Biochemist: A tryptophan, large and aromatic, sits in a loop at the binding site of our target, a Rho GTPase from Clytia hemisphaerica. The target sequence is: MAESTAEAKEEDEKNIDSLKGKFVIFGGDGSAGKTTMFHYYYKGEIHPNYTPVKYECSLGYKVYTYKKSGKKILIAYDDHEGGGEDWKLCNHYGYELADVVVLCYTIGWRYSFEEIENYWHSFVQKYAPKAAIILCATKIDLRNDQEFIKQLKNEQNDKLVTTLEGKQLADKIGALGFYECSTYNEEGVKEVFEAAAEATMYGKSLHSNKSKCLIL

The starting design, a helical minibinder, is: MEEEVKKYEEFLDEIDELVENHPDDKDKILEFIRNNKDKIKEGLALYEEIQELAEEVAKSADEELKEEVDKLYNKAPKNAFKFVFALIFLQKNQ

The two are predicted to dock like this:
């Protein structure tokens, strides 16, 4: 299994011309840590020290194998959250191209959660109308940070966004699933990316009947 | 490597000009990208090499080398993004 990864990767790269393309956009507030999620997913590690180059937008592609059918696709993941990128091809067609949008918020900043319903859901419906939606709560390690919780209560009279609140929002916006993750303790990140990849098989047409089923 | 970087940046600029002049002609843009798929794949390979170089140089004490590679790498993530997106745009619409 693992020993043939380099040979399988090289063979897949030779065959990418025949693969159907799939595209996933990560949306939501920039504070949700999407760049760190991408780095972890593509490199397999949390980024303990920043390299000498900028990571403004991490985009990679992979040959992904659908779990049930075994069919291979060429999939890319990108962060289009309002990027400073001024490349006209992406600006004109990027959201139209999306098969799945993963909307992210951090449990430590309720504004980011409220923006999912107040802004991002409508944005996706308008600009990526064919895309299925997955909802992702980030930085769930904050549940164990008593100092942060105390400060949030004392300074803002607020609480972490709960799992139940996330599930309820996912149902309300018709998301195919709801996921929770933390790059700090490496929980759930791979699962989010794999769920998004699997969702590209069907897109929006299936999510309305299944949005109530997914639990972390 | 600097000359190759400029070559592929010019190619990406050609795509930008095509979109600017024909923003609603998706088929024209697809045909141009399809006819230049080899440049897309070569550009991806180039920027992968630049990424590997930058990671190796980051470990070095040679500050002049770091500055030279940083010039190339400063735009590399964005250019790699452009090549990945062009490839997906093509492969999704084939």
């Amino acid at each position: 299994m693992a020993e043939s990864t380099a040979e399988a990767k090289e063979e897949d790269e030779k065959n990418i011309d025949s693969l159907k393309g799939k595209f996933v956009i990560f949306g939501g507030d920039g504070s949700a840590g999407k760049t760190t999620m991408f780095h972890y997913y593509y490199k397999g590690e949390i980024h303990p020290n920043y390299t000498p180059v900028k990571y403004e937008c991490s985009l990679g592609y992979k040959v992904y194998t659908y779990k049930k059918s075994g069919k291979k696709i060429l999939i890319a993941y990108d962060d289009h959250e309002g990027g400073g990128e001024d490349w006209k091809l992406c600006n004109h067609y990027g959201y139209e191209l999306a098969d799945v949008v993963v909307l992210c918020y951090t449990i430590g900043w309720r504004y980011s959660f409220e923006e999912i319903e107040n802004y991002w859901h409508s944005f996706v419906q308008k600009y990526a109308p064919k895309a299925a939606i997955i909802l992702c709560a980030t930085k769930i390690d904050l549940r164990n940070d008593q100092e942060f919780i105390k400060q949030l209560k004392n300074e803002q009279n607020d609480k972490l966004v709960t799992t139940l609140e996330g599930k309820q929002l996912a149902d309300k916006i018709g998301a195919l699933g709801f996921y929770e993750c933390s790059t700090y303790n490496e929980e759930g990140v791979k699962e989010v990316f794999e769920a998004a990849a699997e969702a590209t098989m069907y897109g929006k047409s299936l999510h309305s009947n299944k949005s109530k089923c997914l639990i972390l | 490597m600097e000359e190759e970087v400029k070559k592929y940046e010019e190619f990406l600029d050609e795509i930008d000009e095509l979109v600017e002049n024909h923003p609603d002609d998706k088929d024209k843009i697809l045909e141009f990208i399809r006819n230049n798929k080899d440049k897309i794949k070569e550009g991806l390979a180039l920027y992968e090499e630049i990424q590997e170089l930058a990671e190796e140089v980051a470990k070095s004490a040679d500050e002049e080398l770091k500055e030279e590679v940083d010039k190339l790498y400063n735009k590399a993530p964005k250019n790699a993004f452009k090549f990945v997106f062009a490839l997906i745009f093509l492969q999704k619409n084939q």

How do they fit together?

Structural biologist: The structures and outcomes I describe are all computed, and none is measured. The binder's first helix lies against that tryptophan, W87, and the target's neighboring K88 and L89. Its third helix covers a largely hydrophobic surface that includes the target's F23, L59, Y61 and L97. Each variant is compared with the working design, the best one so far.

Biochemist: What does I15Y do, in the binder's first helix?

Structural biologist: Predicted binding is essentially unchanged. The isoleucine rests against the target's W87 and L89, and so does the tyrosine. The spot appears to tolerate a larger ring without rewarding it, so the working design keeps I15.

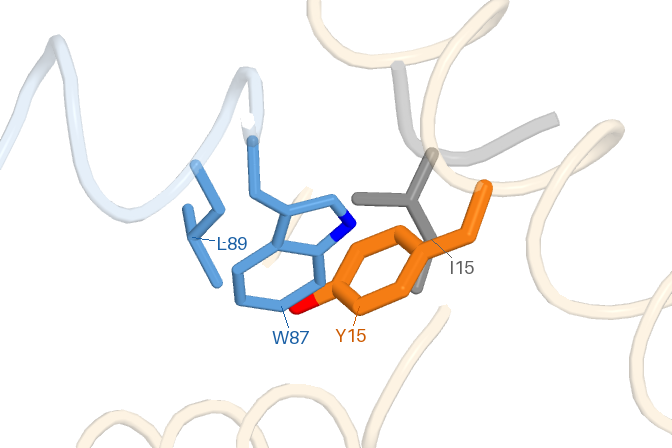
The binder's I15Y beside the target's W87 and L89, with the old side chain gray, the new one orange and target residues blue. Throughout, dashed lines are the polar contacts of just the one model drawn; a bond that most other predictions lack is treated as absent in the text.

Biochemist: And Q91S, in the third helix?

Structural biologist: Predicted binding is greatly reduced. The glutamine hydrogen bonds to the target's backbone at I16, D17 and L19, makes a backbone-to-backbone bond with G21, and touches L74. With serine, the binder has no reliable placement. Serine is probably too short to stand in for the amide, and Q91 stays.

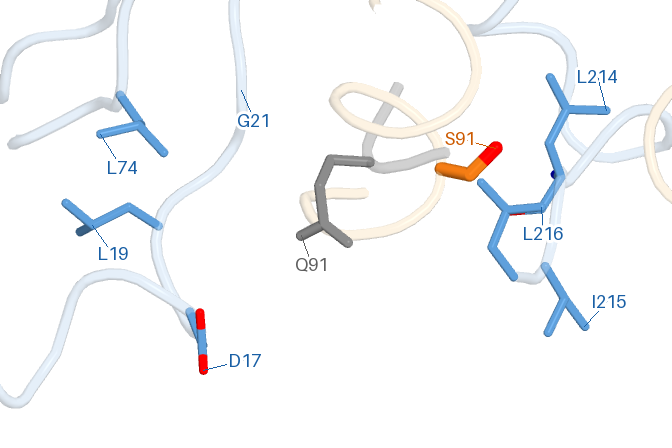
Q91S, with target residues including D17, L19, G21 and L74.

Biochemist: How does A86G fare, in the same helix?

Structural biologist: It sharply reduces predicted binding. The alanine only grazes the target's W87 and L89, yet the glycine variant yields no trustworthy complex. So little contact hardly explains the loss. Glycine's flexibility may destabilize this stretch of helix, and the alanine is retained.

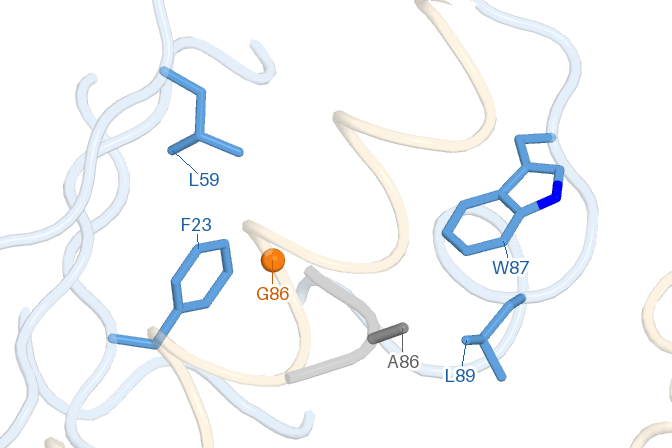
A86G laid onto the earlier design's pose, with the target's F23, L59, W87 and L89.

Biochemist: Back at binder position 91, what about Q91Y?

Structural biologist: Predicted binding is reduced by a wide margin. Tyrosine lies against the target's I16, D17 and L74, hydrogen bonds to D17 and keeps the backbone bond with G21. But the glutamine's bonds to the I16 and L19 backbone disappear, and the binder shifts. Taken with serine, this suggests the site needs an amide's reach and bonding pattern, which neither a short hydroxyl nor a bulky one supplies. Q91 remains.

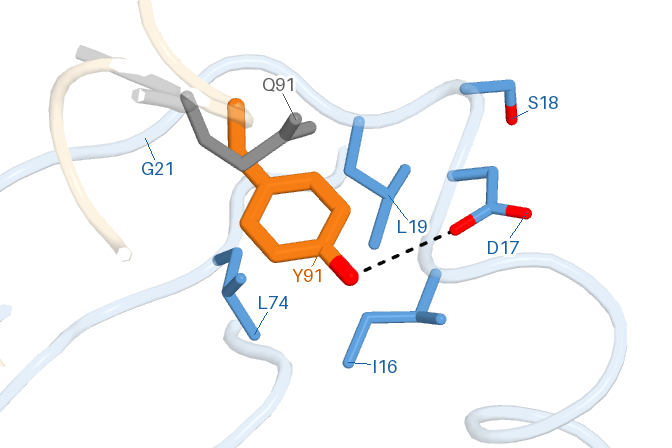
Q91Y among the target's I16, D17, L19, G21 and L74.

Biochemist: What happens with L44D, in the second helix?

Structural biologist: Predicted binding is heavily reduced. Leucine sits against the ring of the target's Y61, whereas aspartate leaves the binder without a dependable pose. A short, charged side chain is costly to remove from water and is probably a poor partner for that ring. The leucine stays.

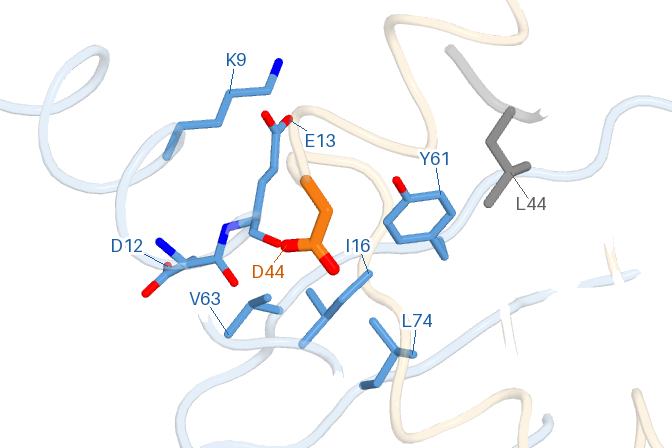
L44D laid onto the earlier design's pose, with target residues including E13, I16, Y61 and L74.

Biochemist: What comes of I88K, in the third helix?

Structural biologist: That mutation reduces predicted binding. Isoleucine nestles against the target's F23, L74 and A76. Lysine instead touches L97, hydrogen bonds to the G21 backbone and forms a salt bridge with D99. The binder moves, and its F81 gains contact with the target's F23, but its L87, Q91 and K92 each lose a contact. The new polar bonds apparently cannot repay the lost hydrophobic fit, so I88 is kept.

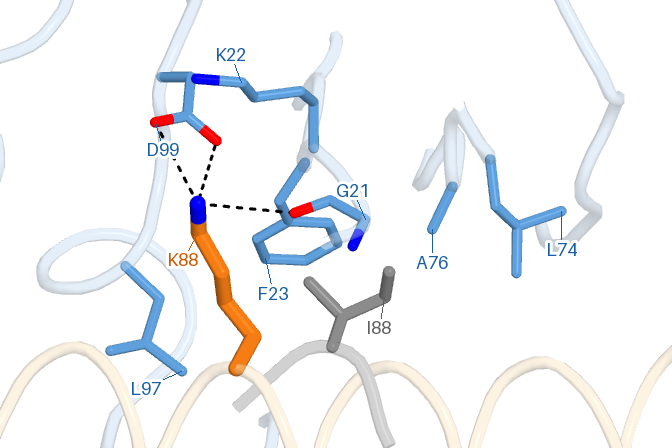
I88K with the target's G21, F23, L74, A76, L97 and D99.

Biochemist: How about E55V, in the second helix?

Structural biologist: Predicted binding is improved. The glutamate forms a salt bridge with the target's K43, while valine has no lasting contact at all. The binder repositions, bringing its A54 and A58 against the target's Y50, which also gains a hydrogen bond with the binder's D70. Meanwhile, binder L87 and I88 leave the target's L74, and I88 leaves F23. The benefit seems to come from the new arrangement, which the salt bridge may have been opposing. V55 enters the working design.

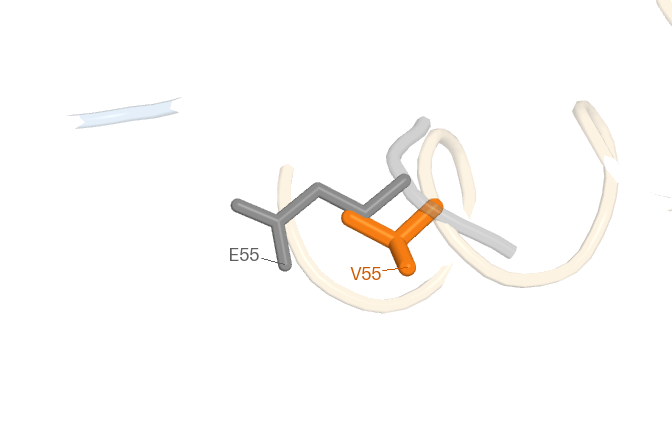
E55V, with the old binder laid onto the new pose and no target residue near enough to draw.

Biochemist: And P77Q, in the third helix?

Structural biologist: This variant improves predicted binding. Proline only brushes the target's Y55 and L59, while glutamine hydrogen bonds to the L59 backbone. Proline also lacks the backbone NH that a helix uses for its own bonding, so the gain could reflect a more regular helix as well as the new contact. Q77 is carried forward alongside V55.

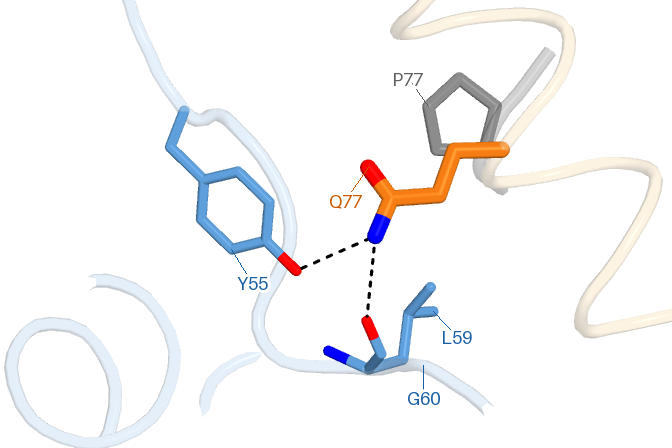
P77Q near the target's Y55, L59 and G60.

Biochemist: What is the effect of A80G, a turn further along?

Structural biologist: Predicted binding is improved. Alanine presses on the target's Y61, and glycine scarcely reaches it. The binder's E48 now hydrogen bonds to Y61 and touches the target's I16, and its L44 meets the target's D17. In exchange, binder Y47, A54 and Q77 lose their contacts with the target's Y61, Y50 and L59 backbone, respectively. Removing the methyl group plausibly gives Y61 room to settle among other partners. G80 joins the working design.

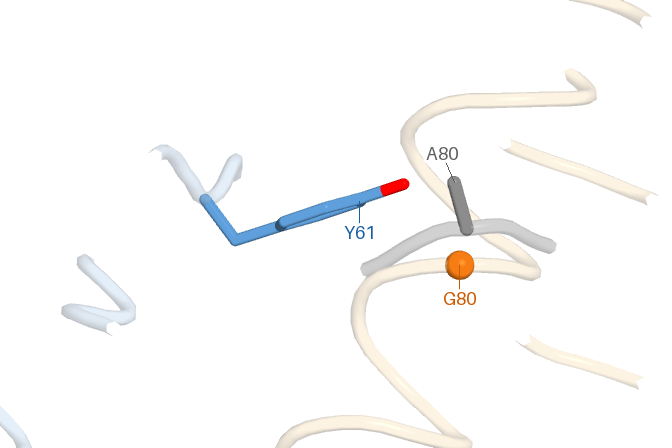
A80G next to the target's Y61.

Biochemist: What does V19I do, in the first helix?

Structural biologist: It leaves predicted binding about where it is. Both side chains lie against the target's K88 and L89, so the extra carbon finds no new partner. The binder's P23 loses a backbone hydrogen bond to the target's Y93, without evident cost. V19 stays.

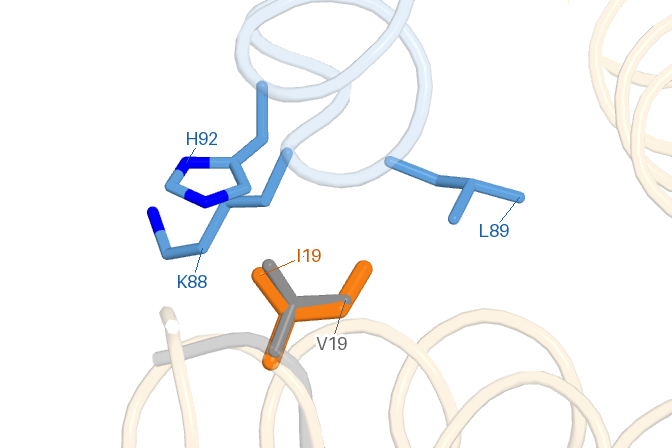
V19I beside the target's K88, L89 and H92.

Biochemist: Returning to binder position 77, how does Q77F compare?

Structural biologist: Predicted binding is effectively unchanged. In the working design, glutamine now touches the target's Y42 and Y61 and hydrogen bonds to the Y61 backbone. Phenylalanine trades that bond for broader contact with Y42, I46, Y55, G60 and Y61, while binder D70, N74 and K78 each lose a contact. Gains and losses seem to cancel. Since such different side chains do equally well, relief from proline may explain part of the earlier improvement. Q77 is retained.

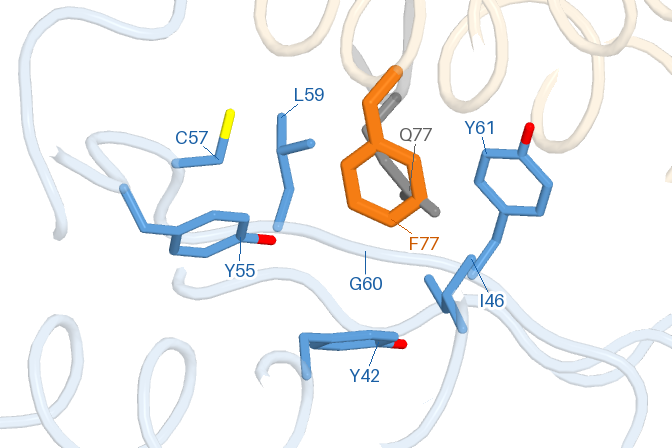
Q77F with target residues including Y42, I46, Y55, G60 and Y61.

Biochemist: What about K66Q, early in the third helix?

Structural biologist: Predicted binding is strongly reduced. Lysine only skims the target's Y50, T51 and V53, and glutamine makes no persistent contact. The binder shifts, with its L44 leaving the target's I16 and D17 and its K41 leaving D17. Binder K37 gains a salt bridge to D17, and L87 and I88 regain the target's L74. The faint contacts at position 66 do not explain so large an effect. K66 stays.

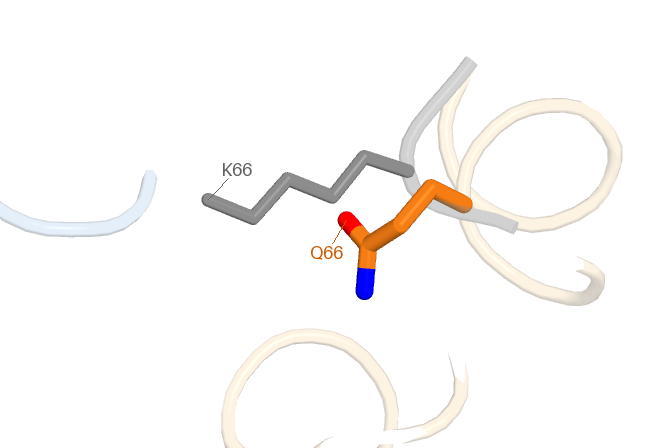
K66Q, with the old binder laid onto the new pose and no target residue within drawing range.

Biochemist: And F89D, in that helix too?

Structural biologist: There is a large reduction in predicted binding. Phenylalanine lies across the target's L89, Y93 and L97, while aspartate touches only L97. The pose changes, bringing the binder's second helix onto the target's Y55 but breaking the salt bridge between binder K26 and target E96. A small, charged group is probably a poor cover for this hydrophobic patch, and F89 is kept.

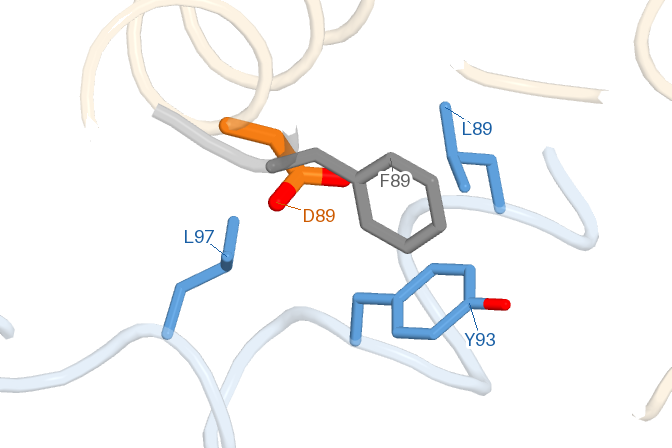
F89D with the target's L89, Y93 and L97.

Biochemist: How does the binder's L87R turn out?

Structural biologist: Predicted binding is much reduced. Leucine rests against the target's D17, so one might expect arginine to form a salt bridge. Instead it makes only glancing contact with I16, D17 and L74. The binder moves, its L12 and I15 lose the target's W87, and its L44 loses the target's I16. The long, charged side chain may simply fit badly here, so the leucine remains.

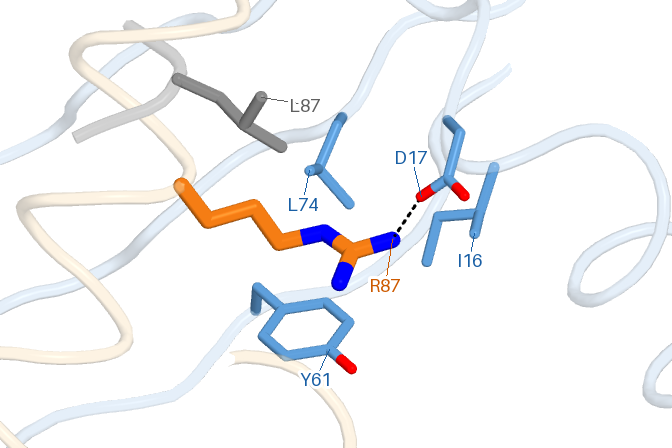
L87R near the target's I16, D17, Y61 and L74.

Biochemist: What happens with the binder's F89Q?

Structural biologist: It reduces predicted binding severely. Glutamine keeps the phenylalanine's contacts with the target's Y93 and L97 but loses L89. The pose shifts, and although binder K37, V84 and L87 gain contacts, K41 and L44 leave the target's D17. Neutral glutamine fares badly just as aspartate does, which points to the missing hydrophobic ring rather than charge alone. F89 stays.

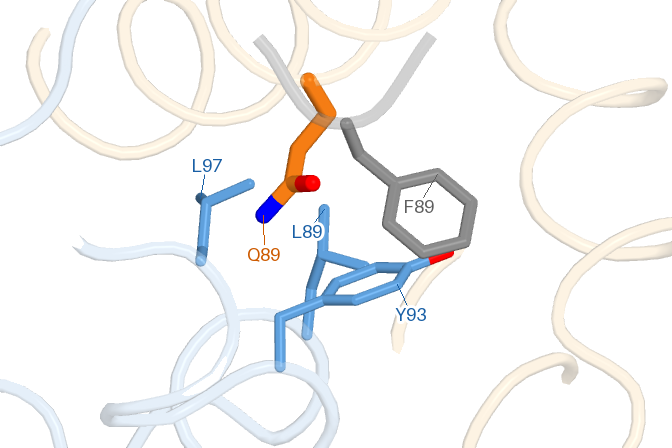
F89Q with the target's L89, Y93 and L97.

Biochemist: Which design is best overall?

Structural biologist: The one carrying E55V, P77Q and A80G. Its predicted binding is greatly improved over the start, and its interface is modelled with confidence. Its sequence is: MEEEVKKYEEFLDEIDELVENHPDDKDKILEFIRNNKDKIKEGLALYEEIQELAVEVAKSADEELKEEVDKLYNKAQKNGFKFVFALIFLQKNQ

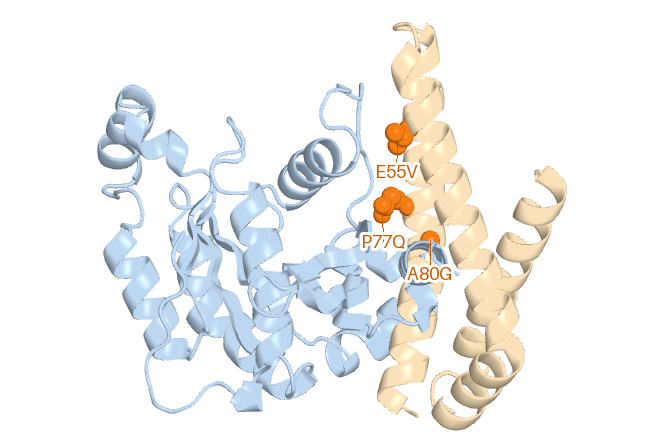
The whole final complex, with the target pale blue, the binder pale orange and the side chains that differ from the start as orange spheres.

Biochemist: So what does this target want from a binder?

Structural biologist: The predictions favor a hydrophobic third helix, with F89 over the target's L89, Y93 and L97, I88 near its F23, and leucine at binder position 87. Binder F81 and F85 also cover the target's F23 and C90, though no variant tests them. They favor glutamine at binder position 91 for bonding to the target's backbone, and hydrophobic side chains at 15 and 19 against its W87 to L89 stretch, where extra bulk adds nothing.

Around the target's Y61, they favor the binder's L44, a glycine at 80, and glutamine or phenylalanine rather than proline at 77. Valine is preferred to glutamate at 55, even at the cost of a salt bridge. They argue against charged replacements at binder positions 44, 87 and 88, polar ones at 89, and serine or tyrosine at 91. They also favor keeping the binder's K66 and A86, which hardly touch the target yet prove costly to replace.